# Fitting a helical minibinder to a Clostridium transcriptional regulator

The site on this Clostridium helix-turn-helix transcriptional regulator posed a mixed chemical problem. Its helices presented leucine, isoleucine and phenylalanine side chains, while an adjoining loop and the start of the next helix carried charges of both signs. A binder had to cover the greasy surface without stranding those charges away from water or a partner.

Target sequence: MESKWINAGNRLREIRNETNLSVFKVAKKVHISGNYLSMLERGINCPSDAVLFNLAEFYNVDPSELFKLYNKVTPPTNEQLKNMPSLKGLITQLSIDPKLTPEEKDKFATQLYEIANNLFNKE

Starting minibinder, 88 residues: SGQYRAEKAEADALAAEFRALFDGLFGVIASGDVDKSRAMVRDLNRLIGKVQKFRRQGLAPDLRQYAREAHSAAKVLRSILRIRLANQ

The two are predicted to dock like this:
Amino acid sequence: MESKWINAGNRLREIRNETNLSVFKVAKKVHISGNYLSMLERGINCPSDAVLFNLAEFYNVDPSELFKLYNKVTPPTNEQLKNMPSLKGLITQLSIDPKLTPEEKDKFATQLYEIANNLFNKE
Amino acid sequence: SGQYRAEKAEADALAAEFRALFDGLFGVIASGDVDKSRAMVRDLNRLIGKVQKFRRQGLAPDLRQYAREAHSAAKVLRSILRIRLANQ
Repeated sequence: MESKWINAGNRLREIRNETNLSVFKVAKKVHISGNYLSMLERGINCPSDAVLFNLAEFYNVDPSELFKLYNKVTPPTNEQLKNMPSLKGLITQLSIDPKLTPEEKDKFATQLYEIANNLFNKE
Repeated sequence: SGQYRAEKAEADALAAEFRALFDGLFGVIASGDVDKSRAMVRDLNRLIGKVQKFRRQGLAPDLRQYAREAHSAAKVLRSILRIRLANQ
């Protein structure tokens, strides 16, 4: 059976090949294991938002390019957050909230990013 | 067209109402005030109803998408408050 994210994984491998860097070297720079990056390139896993941002930054590519490969909503940029202090405050407050489980914290952060992209950053 | 302009004006009003609630949510959560949290849930319920009624119109595609997103977003804010209230 084909890996669920084979097209995304192939694209990540293409980008890395353009750098001439090994899986191990890139994985070290973005703080993941080489095995995990290899699995991403084979389309086996869907990476977290943090991993996608770190890869985009390291590869110097637009984060939206990578997020689209996984059908994910791109979280707001630091510049966009500067203009949305209520969103920044909410994410920070929820991240330390003792009444929420870690899973609820991650879910709400993702949903708040969705709100920012869909409702506050309309062109 | 006149119909599109009227629909856009209604969408803009709903967006303003949503933005006001969004901007106030941090202060309500940070205060720990249960009464303010319950009041905001009521305001969000009201907004959700308004957005759902708006969605039942034959809206232009861009407004239909906006209305769907606004409805989902309002439910997220309500969910945050309801979970926190349940964990009091």

Every structure and binding outcome here was a computed prediction, with no experiment behind it.

In the starting model, binder helix 1 lay against target L90, I115 and F120, while helix 3 ran from target L119 past F108 to the loop bearing D97 and K99. Each trial made one or more replacements in the working design, meaning the best binder up to that point, and was judged against it.

## Trial 1: F22V

For the F22V variant, the predicted strength of binding shrank. Binder F22, on helix 1, had rested against target L112, I115 and F120, and the valine variant could not be placed on the target with confidence. A short, branched side chain probably could not span that hydrophobic surface. Phenylalanine stayed.

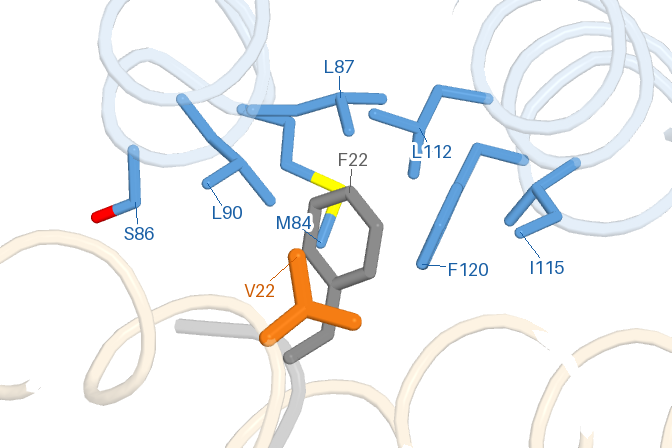
F22V near target L112, I115 and F120, with the old side chain in gray, the new one in orange and target residues in blue. The close-ups each come from a single predicted structure, whose polar contacts are dashed; the text counts only contacts that most of the models share.

## Trial 2: D23T/F26I

D23T/F26I was a predicted loss for binding. On helix 1, D23 had hydrogen-bonded to target S86, and F26 had covered target G89, L90 and Q93. No reliable pose emerged for the variant, so it offered no new contacts to interpret and neither replacement could be singled out. Both were dropped.

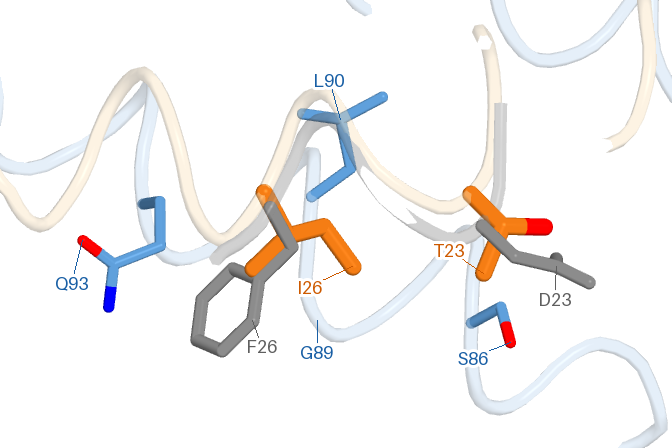
D23T/F26I with target S86, G89, L90 and Q93.

## Trial 3: N87R

With N87R, the modelled interface bound better. Near the end of helix 3, the asparagine had leaned on target K99 and hydrogen-bonded to its backbone. Arginine preserved those interactions and added a salt bridge to target E104, so its length and positive charge plausibly supplied the gain. N87R entered the working design.

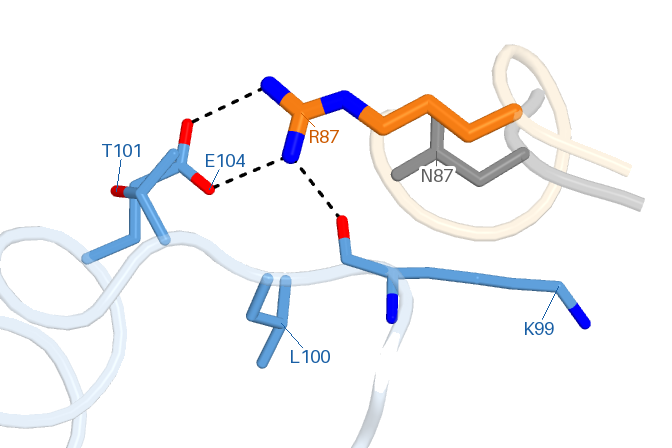
N87R beside target K99, L100, T101 and E104.

## Trial 4: A70I

Computed binding of the target improved after A70I. Alanine at this helix 3 position only grazed target L119, and the same was true of isoleucine. Extra hydrophobic bulk may have firmed up local packing, but the contacts did not explain the result. A70I was carried forward.

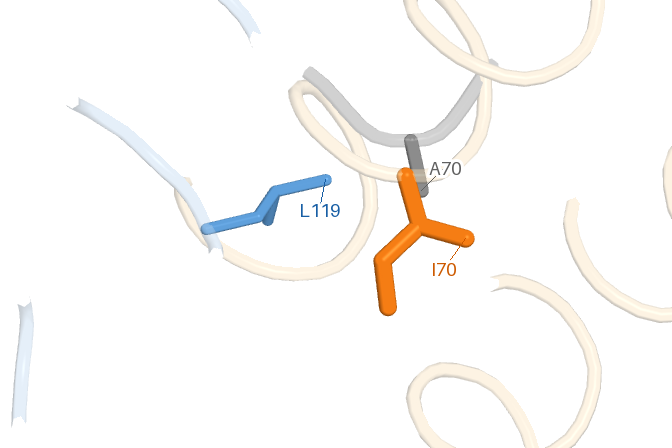
A70I next to target L119.

## Trial 5: F18P/D23R/L25F

For F18P/D23R/L25F, binding was predicted to deteriorate sharply. Binder F18 had covered target I115, L119 and F120, of which proline reached only L119. Binder R23 lay on target F120 in place of the aspartate's hydrogen bond to target S86, while position 25 stayed on target L90. Elsewhere, binder R19 gained a hydrogen bond to the backbone of target L119, and binder Y66 lost touch with that leucine.

Proline was a natural suspect, since it removes an aromatic ring and a backbone NH from a helix, but its effect was not isolated. None of these replacements was kept.

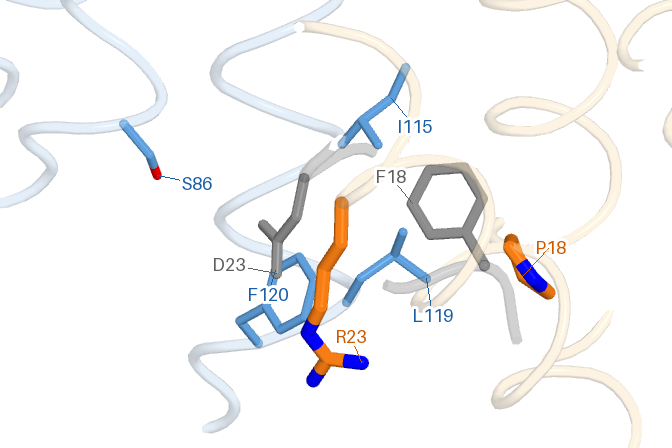
F18P and D23R with target S86, I115, L119 and F120.

## Trial 6: R19W

The expected strength of binding fell with R19W. The arginine on helix 1 had lain against target F120, and tryptophan reached target L119 as well. However, binder F18 and F22 both came off target F120, and F22 also left target I115. The bulky indole seemed to gain its place at its neighbours' expense, and R19 was retained.

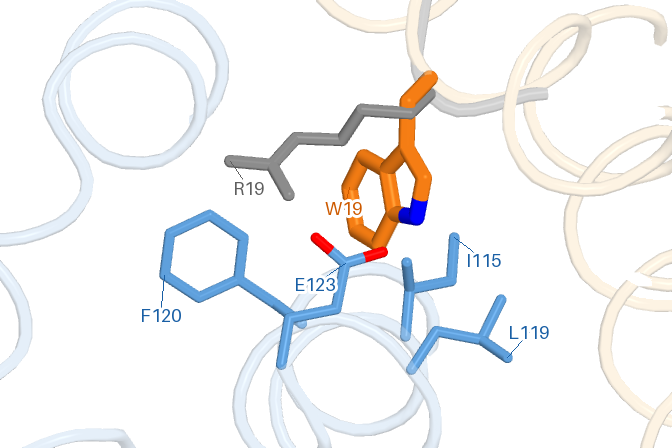
R19W among target I115, L119, F120 and E123.

## Trial 7: V76N

V76N was a large loss for predicted binding. Valine, on helix 3, had fitted against target Q111 and I115, which asparagine scarcely reached, and binder I80 also parted from target L94. An amide is costly to strip of water, and it probably made a poor substitute for a compact nonpolar group here. The working design kept V76.

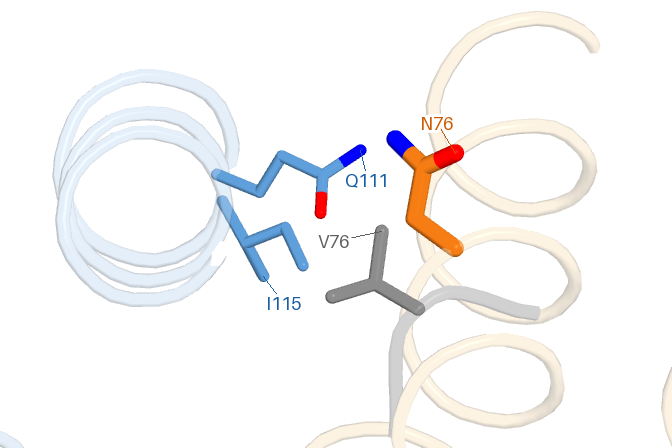
V76N opposite target Q111 and I115.

## Trial 8: E69Y

For the E69Y variant, the computed interface bound worse. Glutamate and tyrosine both lay along target N118 and L119 from helix 3, but only glutamate formed a salt bridge with target K122. In this background, the ring apparently offered nothing to make up for that pairing. The replacement was set aside.

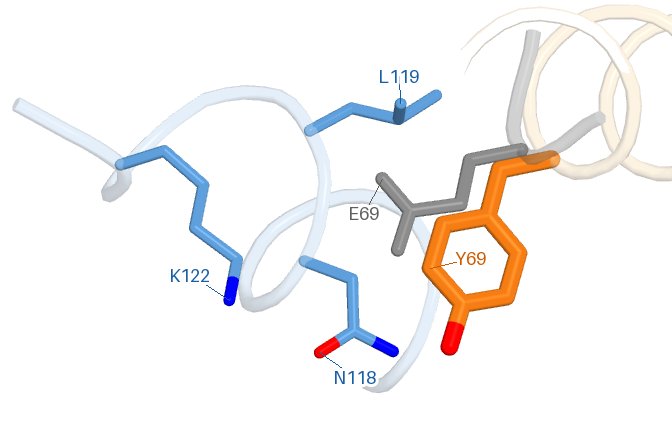
E69Y with target N118, L119 and K122.

## Trial 9: F22W/Q88D

Predicted binding improved after F22W/Q88D. In the working design, F22 had touched target L87, L90, L112, I115 and F120. Tryptophan occupied much the same patch, giving up target L90 and reaching target A116. At the binder's C-terminus, Q88 had only brushed target K99, whereas aspartate formed a salt bridge with it.

The broader ring, the charge pair or both could have helped. The replacements went forward together.

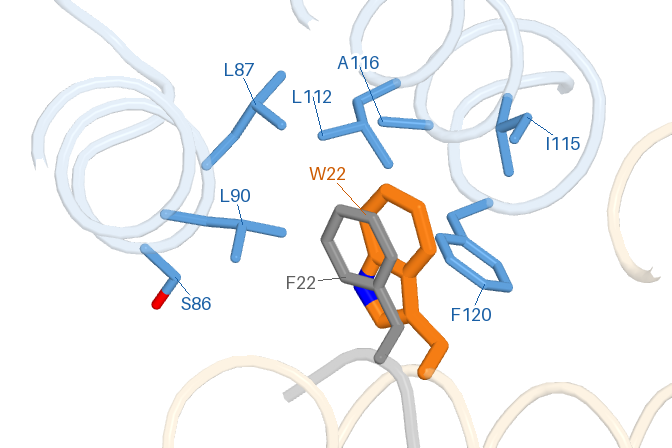
F22W amid target L87, L90, L112, I115, A116 and F120.

## Trial 10: W22I/E69Y/R87D

For W22I/E69Y/R87D, binding was expected to deteriorate severely. Binder W22 had covered the patch around target L112 and F120, and binder R87 had paired with target E104. Binder E69, by this stage, only skimmed target N118 and L119.

The variant had no trustworthy pose. Isoleucine may have underfilled the patch, and aspartate may have been repelled by the target glutamate, but the effects could not be separated. The working design stood.

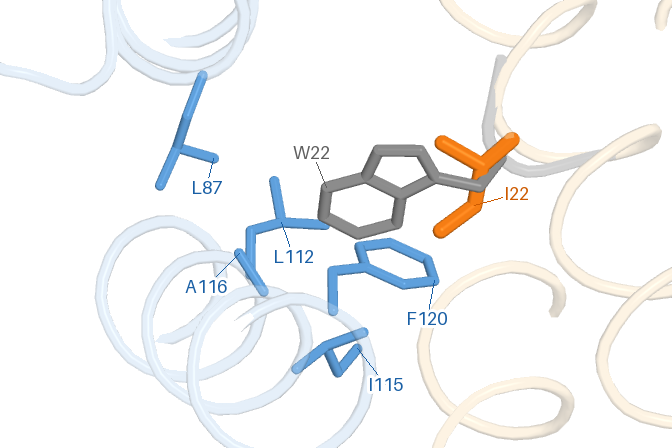
W22I, with the variant laid onto the earlier design's pose, near target L87, L112, I115, A116 and F120.

## Trial 11: W22M

With W22M, the modelled strength of binding shrank. Methionine held on to target L87 and F120 but lost the tryptophan's contacts with target L112, I115 and A116. Farther along helix 1, F26, I29 and A30 came away from target L90, L94 and Q93, respectively, although binder D23 gained a hydrogen bond to target S86. A slender, flexible chain seemed unable to replace the broad ring, so W22 remained.

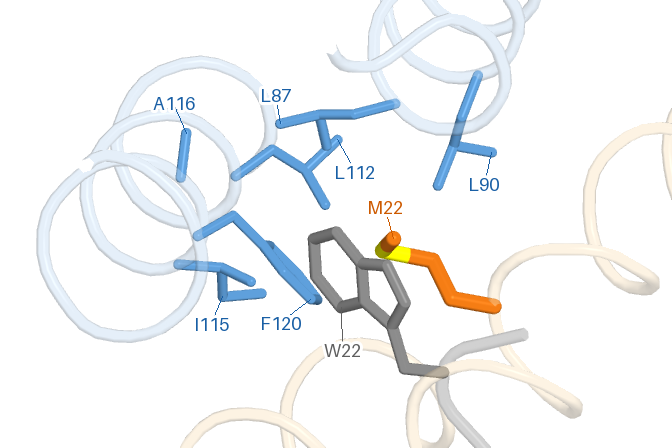
W22M with target L87, L90, L112, I115, A116 and F120.

## Trial 12: F26Q/E69R/A73G

F26Q/E69R/A73G was a gain for computed binding. Binder Q26 covered target G89, L90 and Q93 as phenylalanine had, and added a hydrogen bond to the backbone of that glycine. On helix 3, R69 settled against target N118 and L119, which glutamate had hardly touched, while G73 gave up most of alanine's contact with target I115.

Binder W22 also gained a hydrogen bond to target S86 and contact with target L90, though binder I29, A30 and R87 each lost some packing. The new hydrogen bonds may have outweighed those losses, but no single replacement could be credited. All three joined the working design.

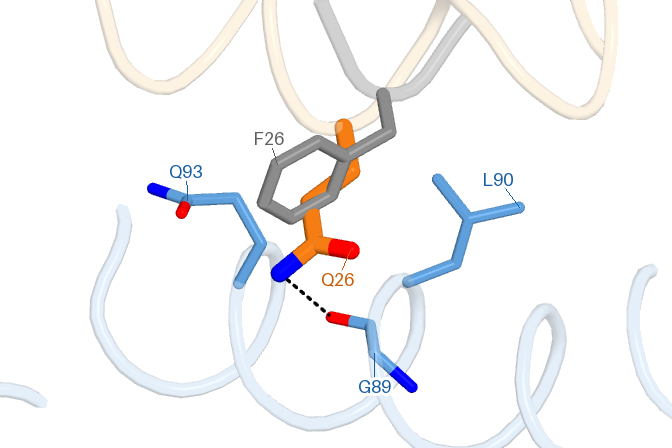
F26Q against target G89, L90 and Q93.

## Trial 13: R19F/L25D

With R19F/L25D, the predicted interface bound far worse. Binder F19 added target L119 to the arginine's contact with target F120, while binder F18 lost F120, echoing R19W. Binder D25 still lay on target L90, now putting a carboxylate where leucine had met leucine, and binder Q26 lost its hydrogen bond to target G89. Aromatic crowding and a poorly solvated charge were both plausible causes. Neither replacement survived.

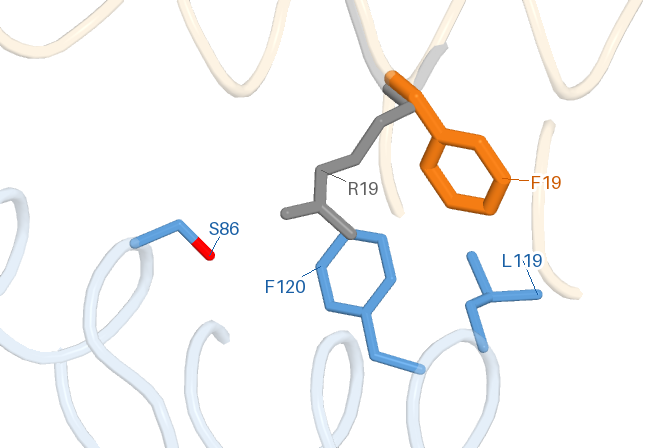
R19F near target S86, L119 and F120.

## Trial 14: R84W

Modelled binding deteriorated after R84W. The arginine on helix 3 had formed a salt bridge with target D97, despite lying near the like charge of target K99. Tryptophan hydrogen-bonded to that aspartate and rested on target K99 and L100, while binder I70 and S79 left target L119 and F108, respectively. The charge pair was probably worth more than relief from the nearby lysine, and R84 was kept.

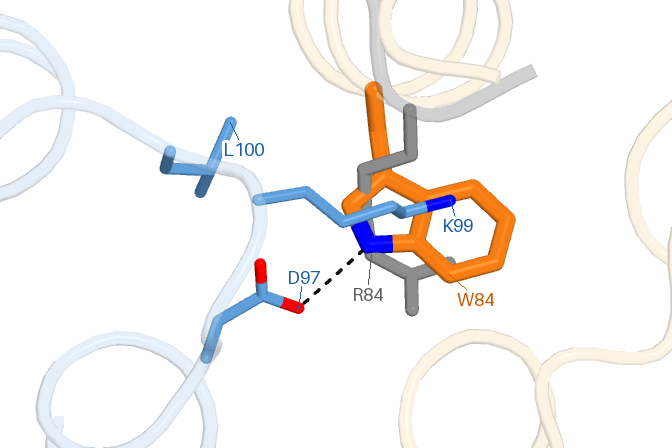
R84W beside target D97, K99 and L100.

## Trial 15: W22V

For the W22V variant, binding was predicted to deteriorate greatly. Valine touched only target S86 and L87, losing the indole's hydrogen bond and its reach across target L90, L112, I115, A116 and F120. Binder D23 took up a hydrogen bond to target S86, but binder I80 slipped off target L112. As in the first trial, valine seemed much too small for this position, and tryptophan stayed.

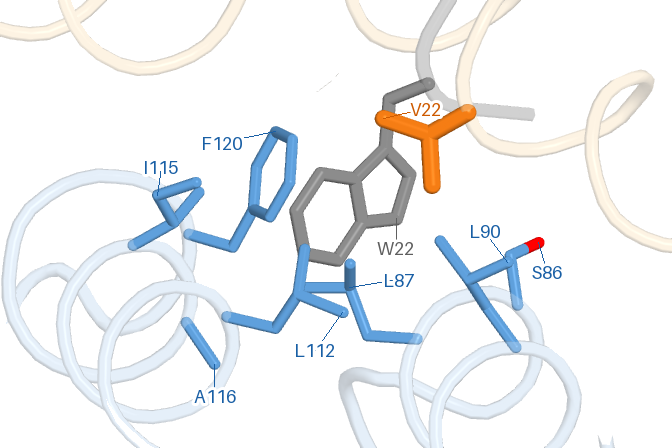
W22V with target S86, L87, L90, L112, I115, A116 and F120.

## Trial 16: L77Y

The computed strength of binding fell steeply with L77Y. Leucine on helix 3 had made only glancing contact with target L112, whereas tyrosine pressed against it. Binder A30 also gained target Q93, and binder W22 lost its packing against target S86.

These modest shifts did not explain so large a drop. The phenol may have crowded the binder's own helices or buried its hydroxyl without a partner. The working design retained L77.

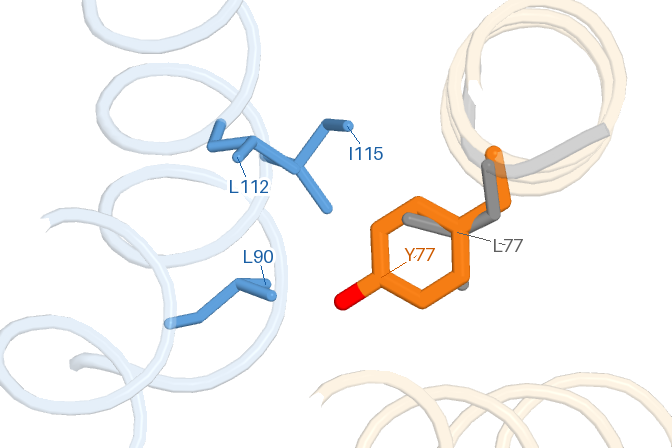
L77Y near target L90, L112 and I115.

## Trial 17: Y66V/R69Q/I70V

Y66V/R69Q/I70V was roughly binding-neutral in the prediction. Binder V66 kept little of the tyrosine's contact with target L119, but binder Q69 still lay on target N118 and L119, and binder V70 still met the same leucine. This end of helix 3 appeared to tolerate smaller side chains, at least in this combination. With no advantage shown, the working design was left unchanged.

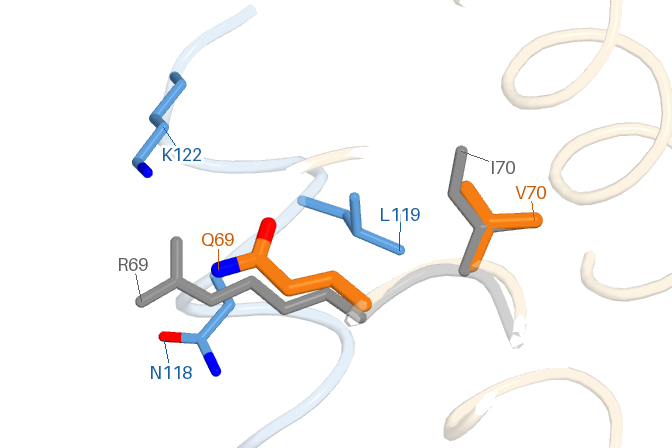
R69Q and I70V with target N118, L119 and K122.

## Trial 18: V76Q/R84Y

For the V76Q/R84Y variant, the modelled interface bound far worse. Binder Q76 preserved valine's contacts with target Q111 and I115, but with a polar side chain. Binder Y84 spread over target L94, D97, K99 and L100, exchanging the salt bridge to the aspartate for a hydrogen bond. Binder W22, Q26 and I70 also lost some packing, although binder R69 gained a hydrogen bond to the backbone of target N118.

The result agreed with both V76N and R84W, so either replacement could have contributed. Both were discarded.

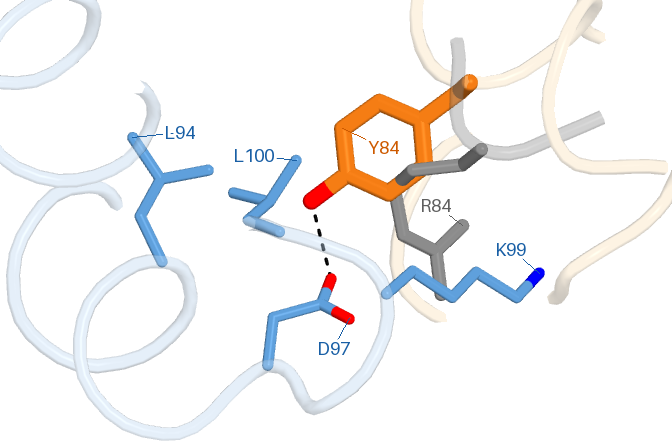
R84Y beside target L94, D97, K99 and L100.

## The final design

The best design overall was the one from trial 12, which carried F22W/F26Q/E69R/A70I/A73G/N87R/Q88D relative to the start. Its predicted binding was far better than that of the starting design, and its interface was modelled with confidence.

Final sequence: SGQYRAEKAEADALAAEFRALWDGLQGVIASGDVDKSRAMVRDLNRLIGKVQKFRRQGLAPDLRQYARRIHSGAKVLRSILRIRLARD

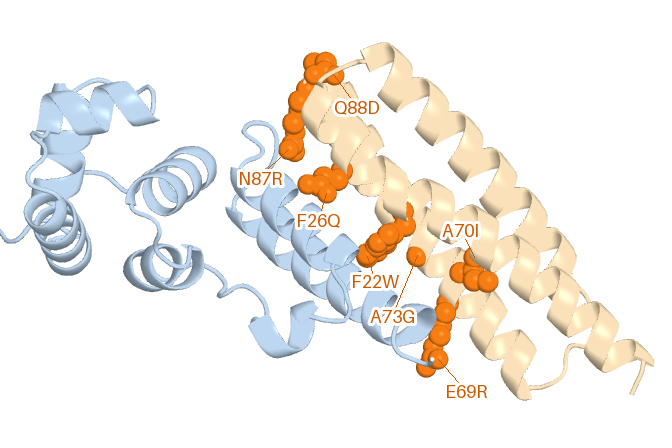
The whole final complex, with the target in pale blue, the binder in pale orange and the side chains that differ from the start as orange spheres.

## What this target wanted from a binder

The predictions favored a large aromatic side chain at binder position 22, where tryptophan spanned the hydrophobic patch from target L87 to F120 and hydrogen-bonded to target S86. Around it lay binder F18, L25, V76 and I80, with the compact, nonpolar V76 the best supported by a single replacement. Glutamine suited position 26, where it could both pack and bond to the target backbone, though it was tested only in combination.

At the target's charged loop, the predictions favored complementary charges: binder R84 for target D97, binder R87 for target E104 and, less certainly, binder D88 for target K99. At the other end of helix 3, positions 66, 69 and 70 were more forgiving, although isoleucine outranked alanine at 70 and tyrosine fared poorly at 69.

The replacements to avoid were smaller, nonaromatic side chains at binder position 22, amides at 76, and aromatic rings at 19, 77 or 84. Proline at 18 and aspartate at 25 or 87 were also suspect, though each appeared only alongside other changes. Added bulk often touched more of the target while predicted binding fell, so a new contact had to be weighed against those lost around it.